The target is 6-carboxy-5,6,7,8-tetrahydropterin synthase from Candidatus Cloacimonadota.

Target sequence: MYYLSVSDTFSAAHRLCGYEGACSNLHGHNWKVRVGLKTDTLDGIGMAMDFGIIKTILKGILDKFDHAYLNEVACLNGMNPTSENLAKFIYELMDKELVNQPAQIFEVEICESDRSSVVYRHA

Starting antibody Fv, numbered sequentially along each chain: VH: QVQLQQWGAGLLKPSETLSLTCAVYGGSLSFDLWSWIRQPPGKGLEWIGEIEQSGYANYNPSLKSRVTMSVDTSKNQFSLKVSSVTAADTAVYFCARLNPKRAAIDVWGKGTTVTVSS VL: QSVLTQPPSASGTPGQRVSISCSGSSSNFGSSVVWWYQQLPGTAPKLLIFFNTKRPSGVPDRFSGSKSGTSASLAISGLRSEDEADYYCAALDEDSGNVVFGTGTKVTVL

Predicted starting complex, target first:
């Protein structure tokens, strides 16, 4: 089994809202996102998958969130923009974009700070 | 285009309460955060606090005991009160908008000079 | 609460490039977005940069921002006499969400 990893960043603002519409204070983060892919196959030149393809897909997904207020990003459809929800959402978008590729997404890690991260893995 | 117009008394005696008001034109109080910032003569910018339309406010901890902000949705205005003023409260006071879409304060009032006499 | 430190002054001649640093005292600053202001004498601050690097409409492209780790930078290329002003960085404190301003940098054009 081969494991591939690609990272990228986006900068965004968010507030976390609870019951009755009560929200946290506004925060602005430089988010770091790492996607983990896996495959047990190599192509005719011994490559699992071109990192350039993975980077392009990830950038296309993260561009939806970059320089934005996540609470009002249309594709999130009012989802509370927690690190947990973002990790799962990015996982699902990666999975759809990889349907015709040899490697499969197996995890997304998202860091809103240097000291904390969330990893989403599909069970 | 959002524009801010501010007013209030500019000369106070020690122990009085500073009261400033800011009117918002070209937009509503909704969704944005409405801030007050001050600048003592020859010194840097000091954030005082912010308030949203609901009345929820967040204050600089160093000033929190003396500061109250409020909103008047019907007049599209927000206000600052600083109690028990001293000479250390002499500054230019600005109202401003923190725009969540930019994660930044992006509109400023022209400032009100406040002097606390001896 | 975070402290954002800037050099107290910077200078250059017309046409030169001037850079102003902004440093946070905590590792949390590395994760925070940064914005920058120009304040001409006797005026309110004007937003130059937000989201670390993005310019509002009407701000010349000779103003540029960058961020690396716990340090951010504003660069002014092609320095002009009208750029003589005070410059402030700012960020939202990672824990409280409070606005924190940098200590300020006076730019002099020689």
């Amino acid at each position: 089994m081969y494991y591939l990893s690609v990272s990228d960043t986006f900068s965004a603002a968010h507030r976390l809202c609870g019951y009755e519409g009560a929200c946290s204070n506004l925060h602005g983060h430089n988010w770091k996102v790492r996607v983990g892919l896996k495959t047990d196959t190599l192509d005719g030149i011994g490559m699992a998958m071109d990192f350039g393809i993975i980077k392009t897909i990830l950038k296309g997904i993260l561009d939806k969130f970059d320089h934005a207020y996540l609470n009002e990003v249309a594709c999130l459809n009012g989802m509370n923009p927690t690190s947990e929800n973002l990790a799962k959402f990015i996982y699902e978008l990666m999975d759809k974009e990889l349907v015709n590729q040899p490697a499969q997404i197996f995890e997304v890690e998202i860091c809103e700070s240097d000291r904390s991260s969330v990893v989403y893995r599909h069970a | 285009q959002v524009q801010l117009q501010q007013w209030g008394a500019g000369l106070l005696k020690p122990s009085e309460t500073l009261s400033l008001t800011c009117a918002v034109y070209g937009g509503s109080l909704s969704f944005d955060l409405w801030s007050w910032i001050r600048q003592p003569p020859g010194k840097g910018l000091e954030w005082i606090g912010e308030i949203e339309q609901s009345g929820y406010a967040n204050y600089n901890p160093s000033l929190k005991s003396r500061v109250t902000m409020s909103v008047d949705t019907s007049k599209n205005q927000f206000s600052l009160k600083v109690s028990s003023v001293t000479a250390a409260d002499t500054a230019v006071y600005f109202c401003a908008r923190l725009n969540p879409k930019r994660a930044a304060i992006d509109v400023w009032g022209k400032g009100t000079t406040v002097t606390v006499s001896s | 609460q975070s402290v954002l430190t800037q050099p107290p002054s910077a200078s250059g001649t017309p046409g030169q490039r001037v850079s102003i640093s902004c440093s946070g005292s905590s590792s949390n600053f590395g994760s925070s977005v940064v914005w920058w202001y120009q304040q001409l004498p006797g005026t309110a601050p004007k937003l130059l940069i937000f989201f670390n690097t993005k310019r509002p409409s009407g701000v010349p492209d000779r103003f540029s921002g960058s961020k690396s780790g716990t340090s951010a930078s504003l660069a002014i290329s092609g320095l002009r006499s009208e750029d003589e002003a005070d410059y402030y960085c700012a960020a939202l404190d990672e824990d409280s969400g409070n606005v924190v301003f940098g200590t300020g940098t006076k730019v002099t054009v020689l």

Every structure and binding effect described here was computed, not measured.

Round 1 tried heavy E52D, shortening a CDR-H2 glutamate that formed a salt bridge with target Arg15. The variant was predicted to bind about as strongly as the start and was not kept. The aspartate still reached Arg15, while heavy Asn58 and Leu98 settled against target Asn25 and Leu26, respectively. In this setting, either length of acidic side chain seemed adequate.

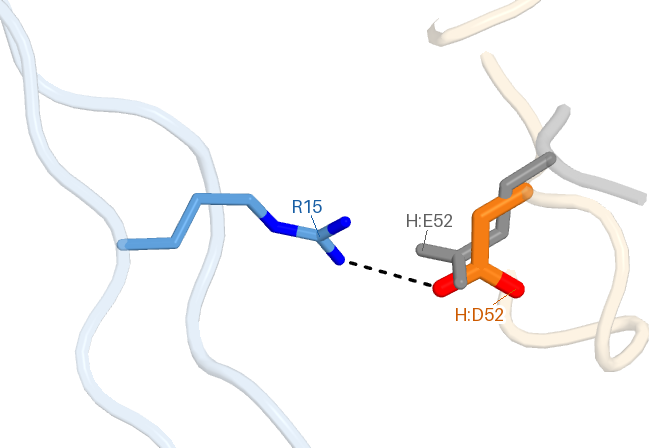
Heavy E52D beside target Arg15, with the old side chain in gray, the new one in orange and the target in blue. Throughout, dashed lines are the polar contacts of just the one model drawn; the description keeps to bonds found in a majority of the models.

Round 2 made light S31R in CDR-L1, where the serine shared a main-chain hydrogen bond with target Asn30 and lay against Ser113. Compared with the start, this gave roughly equivalent predicted binding, so the serine stayed. The arginine preserved the main-chain bond, spread across target Asn30, Lys32, Glu112 and Ser113, and formed a salt bridge with Asp114. Those gains may have been offset by the nearby positive charge of Lys32 and the cost of ordering a long side chain.

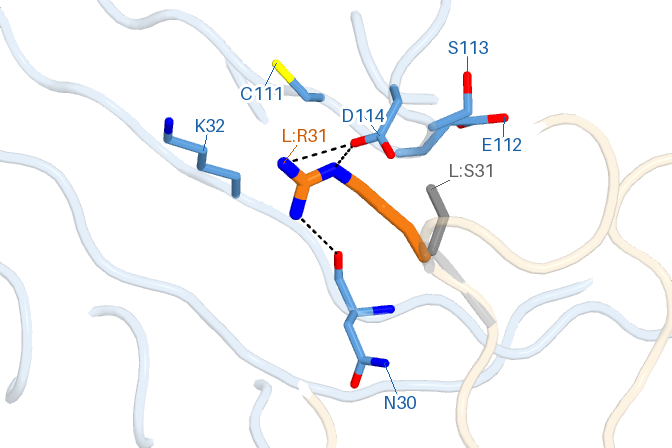
Light S31R with target Asn30, Lys32 and Cys111 through Asp114.

Round 3 tested light V33Q. This CDR-L1 valine rested on target Gly28 and His29, its backbone hydrogen-bonded to that of Gly28. The mutation sharply lowered predicted affinity and was dropped. No reliable bound arrangement emerged, so there were no new contacts to read. A compact, nonpolar side chain probably suits this close approach to a target strand better than a flexible amide.

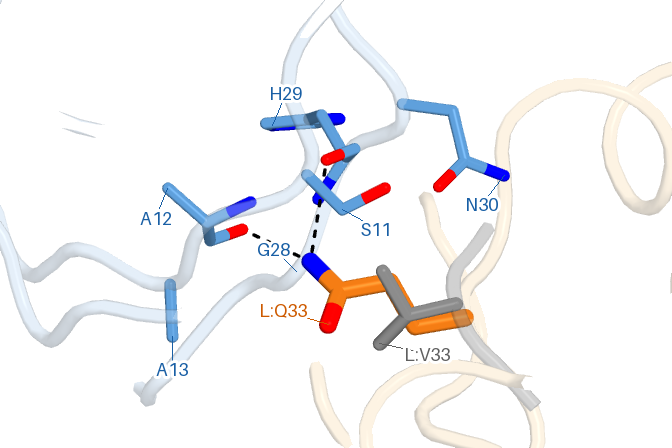
Light V33Q with target Ser11 through Ala13 and Gly28 through Asn30.

In round 4, light F51S replaced a CDR-L2 ring that covered target Ser11, Ala12 and His67. The variant was predicted to bind far less strongly than the start and was discarded. The antibody could not be placed on the target with confidence. Most likely, serine was too small and polar to replace the surface that phenylalanine buried.

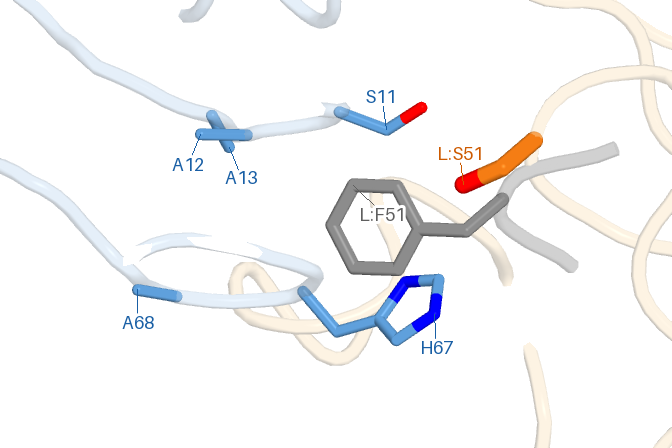
Light F51S with target Ser11, Ala12, Ala13, His67 and Ala68.

Round 5 tried light F51D, exchanging the same ring over target Ser11, Ala12 and His67 for a carboxylate. Relative to the start, modelled binding was much looser, and the phenylalanine was retained. Again the bound geometry was uncertain. Loss of aromatic packing would explain both substitutions, with aspartate perhaps also paying to shed water from its charge.

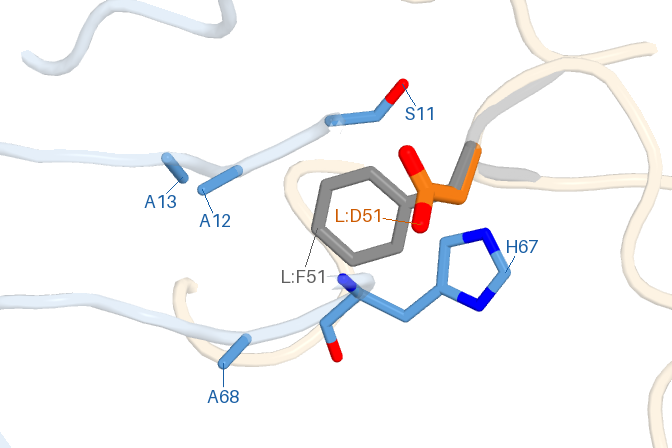
Light F51D, laid onto the earlier design's pose, with target Ser11 through Ala13, His67 and Ala68.

Round 6 combined light S31F+V33Y+G97A. Ser31 and Val33 had made main-chain bonds to target Asn30 and Gly28, while Gly97 in CDR-L3 only grazed target Asn25, Leu26 and His27. Together the mutations lowered predicted affinity, leaving the start as the best design so far. Light Phe31 kept its bond and lay along target Cys111 through Asp114, and light Ala97 met His27. Light Tyr33 still covered Gly28 and His29 but lost its main-chain bond, and light Glu94 and Ser96 lost their backbone hydrogen bonds with His27 and Asn25. Added bulk may have displaced the loops, though no single mutation could be blamed.

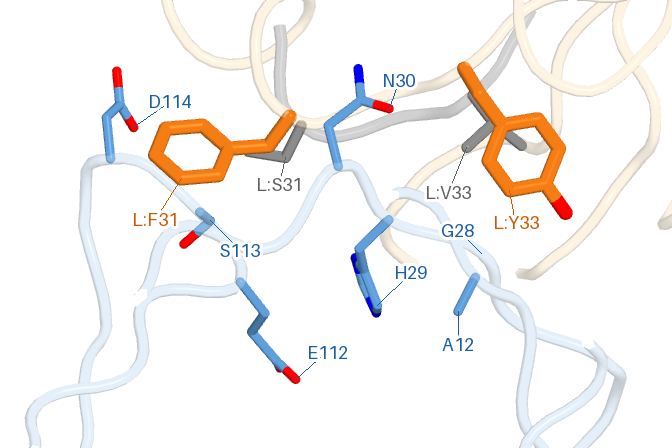
Light S31F+V33Y with target Ala12, Gly28 through Asn30 and Glu112 through Asp114.

Round 7 introduced light N98L at a CDR-L3 position with no lasting target contact. The variant was predicted to bind more strongly and became the best design so far. The leucine only brushed target Asn25, but heavy Asn58 gained a hydrogen bond to that residue and light Phe51 reached target Ala68. The benefit was probably indirect, perhaps through the seating of CDR-L3.

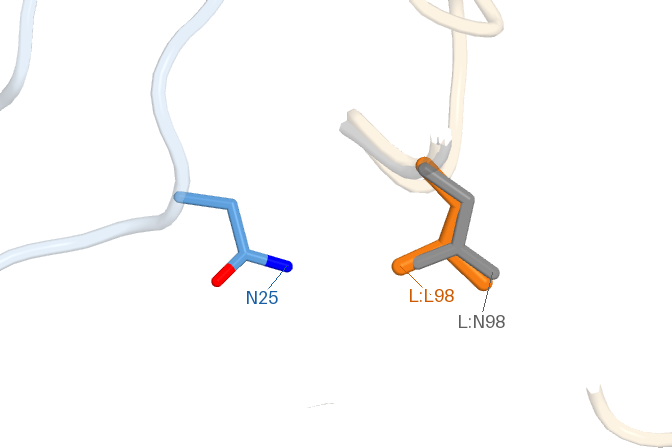
Light N98L near target Asn25.

On that background, round 8 tried light S96D, at a CDR-L3 residue joined to target Asn25 by a backbone hydrogen bond. Against the best design so far, it gave about the same computed binding and was not adopted. Aspartate made the same bond, suggesting that the contact depended little on which side chain was present.

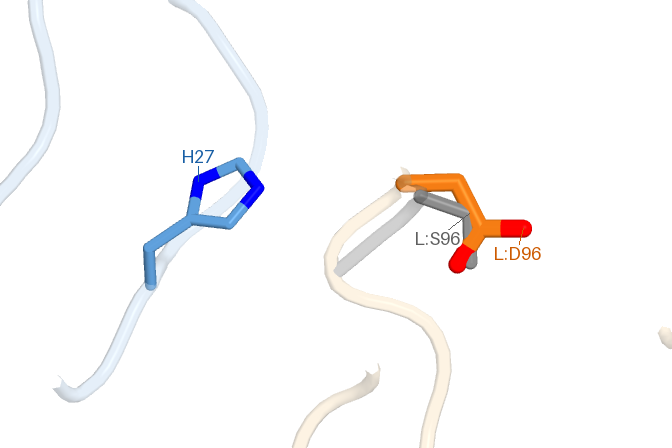
Light S96D near target His27.

Round 9 made light S31N+S32R+K54G. Both serines had hydrogen-bonded to target Asn30, Ser31 also engaged target Ser113 and the Asp114 backbone, and Lys54 in CDR-L2 leaned on target His67. Predicted affinity fell steeply, and the set was rejected. Light Asn31 and Arg32 still bonded to Asn30, but the Asp114 bond was gone, light Gly54 scarcely reached His67, and light Val33 lost its main-chain bond to target Gly28. New His67 contacts from light Phe51 and Thr53 apparently did not compensate. The mutations' individual effects could not be separated.

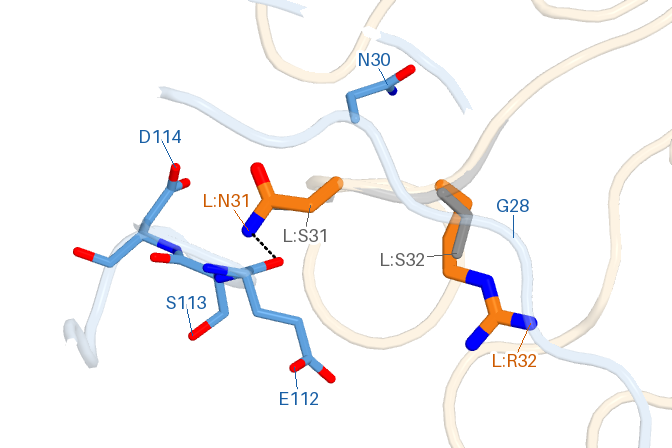
Light S31N+S32R with target Gly28, Asn30 and Glu112 through Asp114.

Round 10 revisited heavy E52D, the salt-bridge partner of target Arg15, now with light Leu98 present. The variant was predicted to bind less strongly than the best design so far, so glutamate remained. The bridge survived, but heavy Lys101 came away from target Tyr69 and light Ser31 lost a hydrogen bond with target Asn30. Since the same mutation was neutral in round 1, the cost of a shorter reach seemed to depend on the surrounding loops.

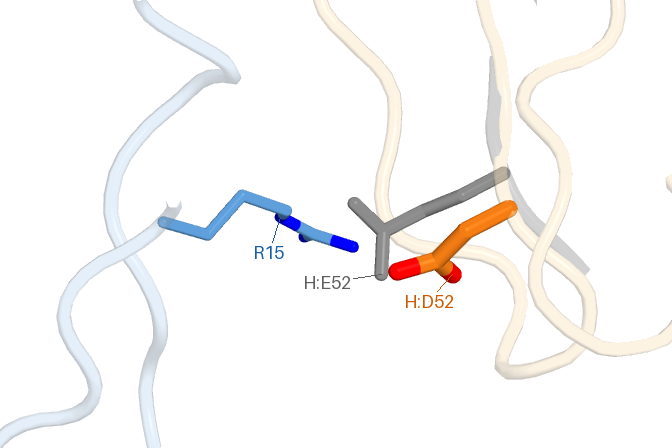
Heavy E52D beside target Arg15.

Round 11 tested heavy N99S, at a CDR-H3 residue that made no persistent contact with the target. Modelled binding was essentially equivalent to that of the best design so far, and the mutation was left out. Serine did not engage the target either. Light Phe51 lost its contact with target Ala68, apparently at little cost.

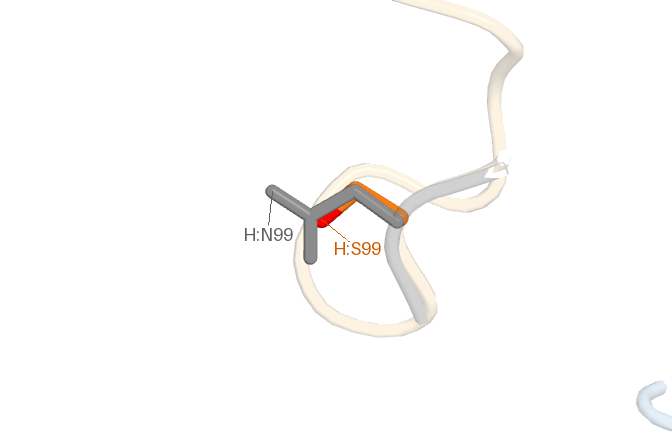
Heavy N99S, with no target residue close enough to be drawn.

In round 12, heavy N58P replaced the CDR-H2 asparagine that hydrogen-bonded to target Asn25. The mutation raised predicted affinity and was carried forward alongside light N98L. Proline made only glancing contact with Asn25, but heavy Tyr56 now bonded to it, heavy Leu98 packed against target Leu26, and light Gly97 gained a backbone hydrogen bond with target His27. Heavy Lys101 and light Phe51 gave up contacts with target Tyr69 and Ala68, respectively. Proline restricts the backbone and may have favored a loop shape that presented its neighbors better.

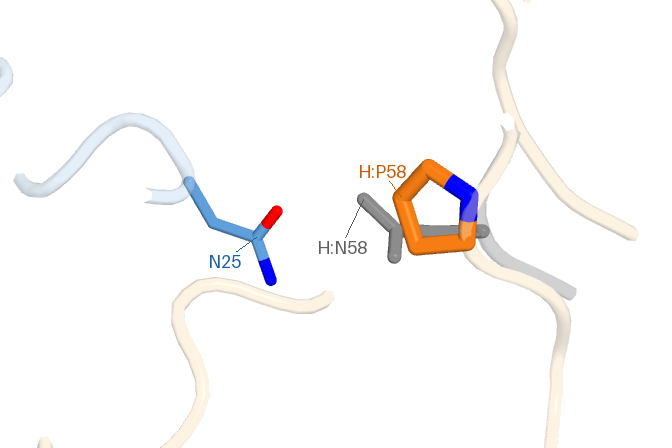
Heavy N58P near target Asn25.

Round 13 combined heavy F31G with light T53K+S96D. Heavy Phe31 in CDR-H1 had no stable target contact, light Thr53 skimmed target His67, and light Ser96 had its backbone bond with target Asn25. The variant was predicted to bind more strongly, and all three mutations joined the best design so far. Contacts at these positions were essentially unchanged and did not explain the gain. S96D alone had been neutral on an earlier background, which did not establish what mattered here.

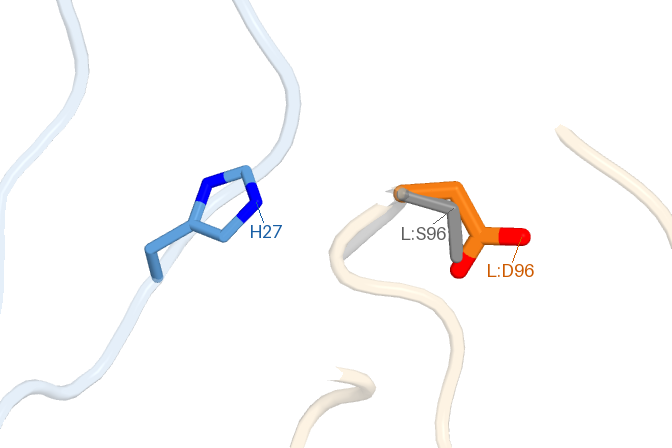
Light S96D near target His27.

Round 14 tried light N52H in CDR-L2, where the asparagine hydrogen-bonded to target Ser11 and Asn30. Compared with the best design so far, it produced far looser predicted binding and was set aside. Histidine kept the bond to Asn30 but lost the one to Ser11. The small amide probably bridged these target strands with a geometry that the bulkier ring could not match.

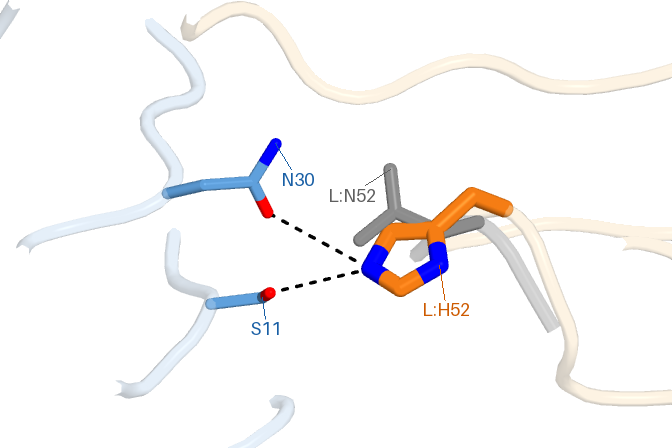
Light N52H with target Ser11 and Asn30.

The best design overall came from round 13, carrying heavy F31G+N58P and light T53K+S96D+N98L. It was predicted to bind far better than the start, with a confidently modelled interface.

Final sequence: VH: QVQLQQWGAGLLKPSETLSLTCAVYGGSLSGDLWSWIRQPPGKGLEWIGEIEQSGYAPYNPSLKSRVTMSVDTSKNQFSLKVSSVTAADTAVYFCARLNPKRAAIDVWGKGTTVTVSS VL: QSVLTQPPSASGTPGQRVSISCSGSSSNFGSSVVWWYQQLPGTAPKLLIFFNKKRPSGVPDRFSGSKSGTSASLAISGLRSEDEADYYCAALDEDDGLVVFGTGTKVTVL

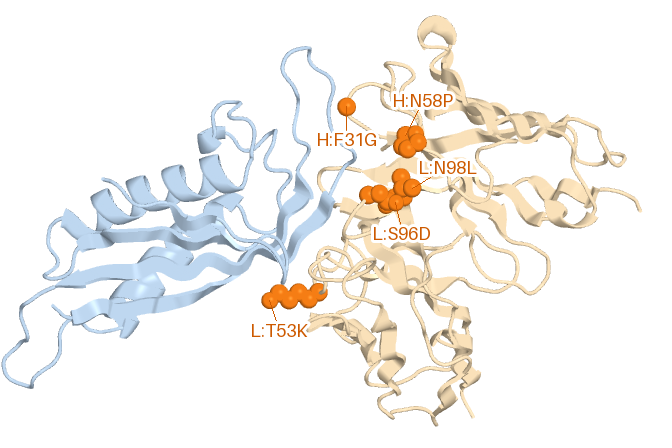
The whole final complex, with the target in pale blue, the binder in pale orange and side chains that differ from the start as orange spheres.

For this target, the predictions favored a light chain held closely against target Gly28 through Asn30, with a compact valine at light 33, an aromatic ring at light 51 and a bridging asparagine at light 52. Serine sufficed at light 31, where arginine added contacts without predicted benefit. Around this core, heavy Glu52 and Lys101 paired with target Arg15 and Glu72, while nonpolar heavy Leu33, Leu98 and Pro100 and light Leu92 gathered around target Leu26. Heavy Tyr56 and CDR-L3 supplied hydrogen bonds in the region of target Asn25 and His27.

The favored mutations, including leucine at light 98 and proline at heavy 58, made little new contact themselves and probably worked through their surroundings. The predictions argued against small polar or acidic residues at light 51, glutamine at light 33, histidine at light 52, shortening heavy Glu52 once light Leu98 was present, and combinations that broke the main-chain bond to target Gly28.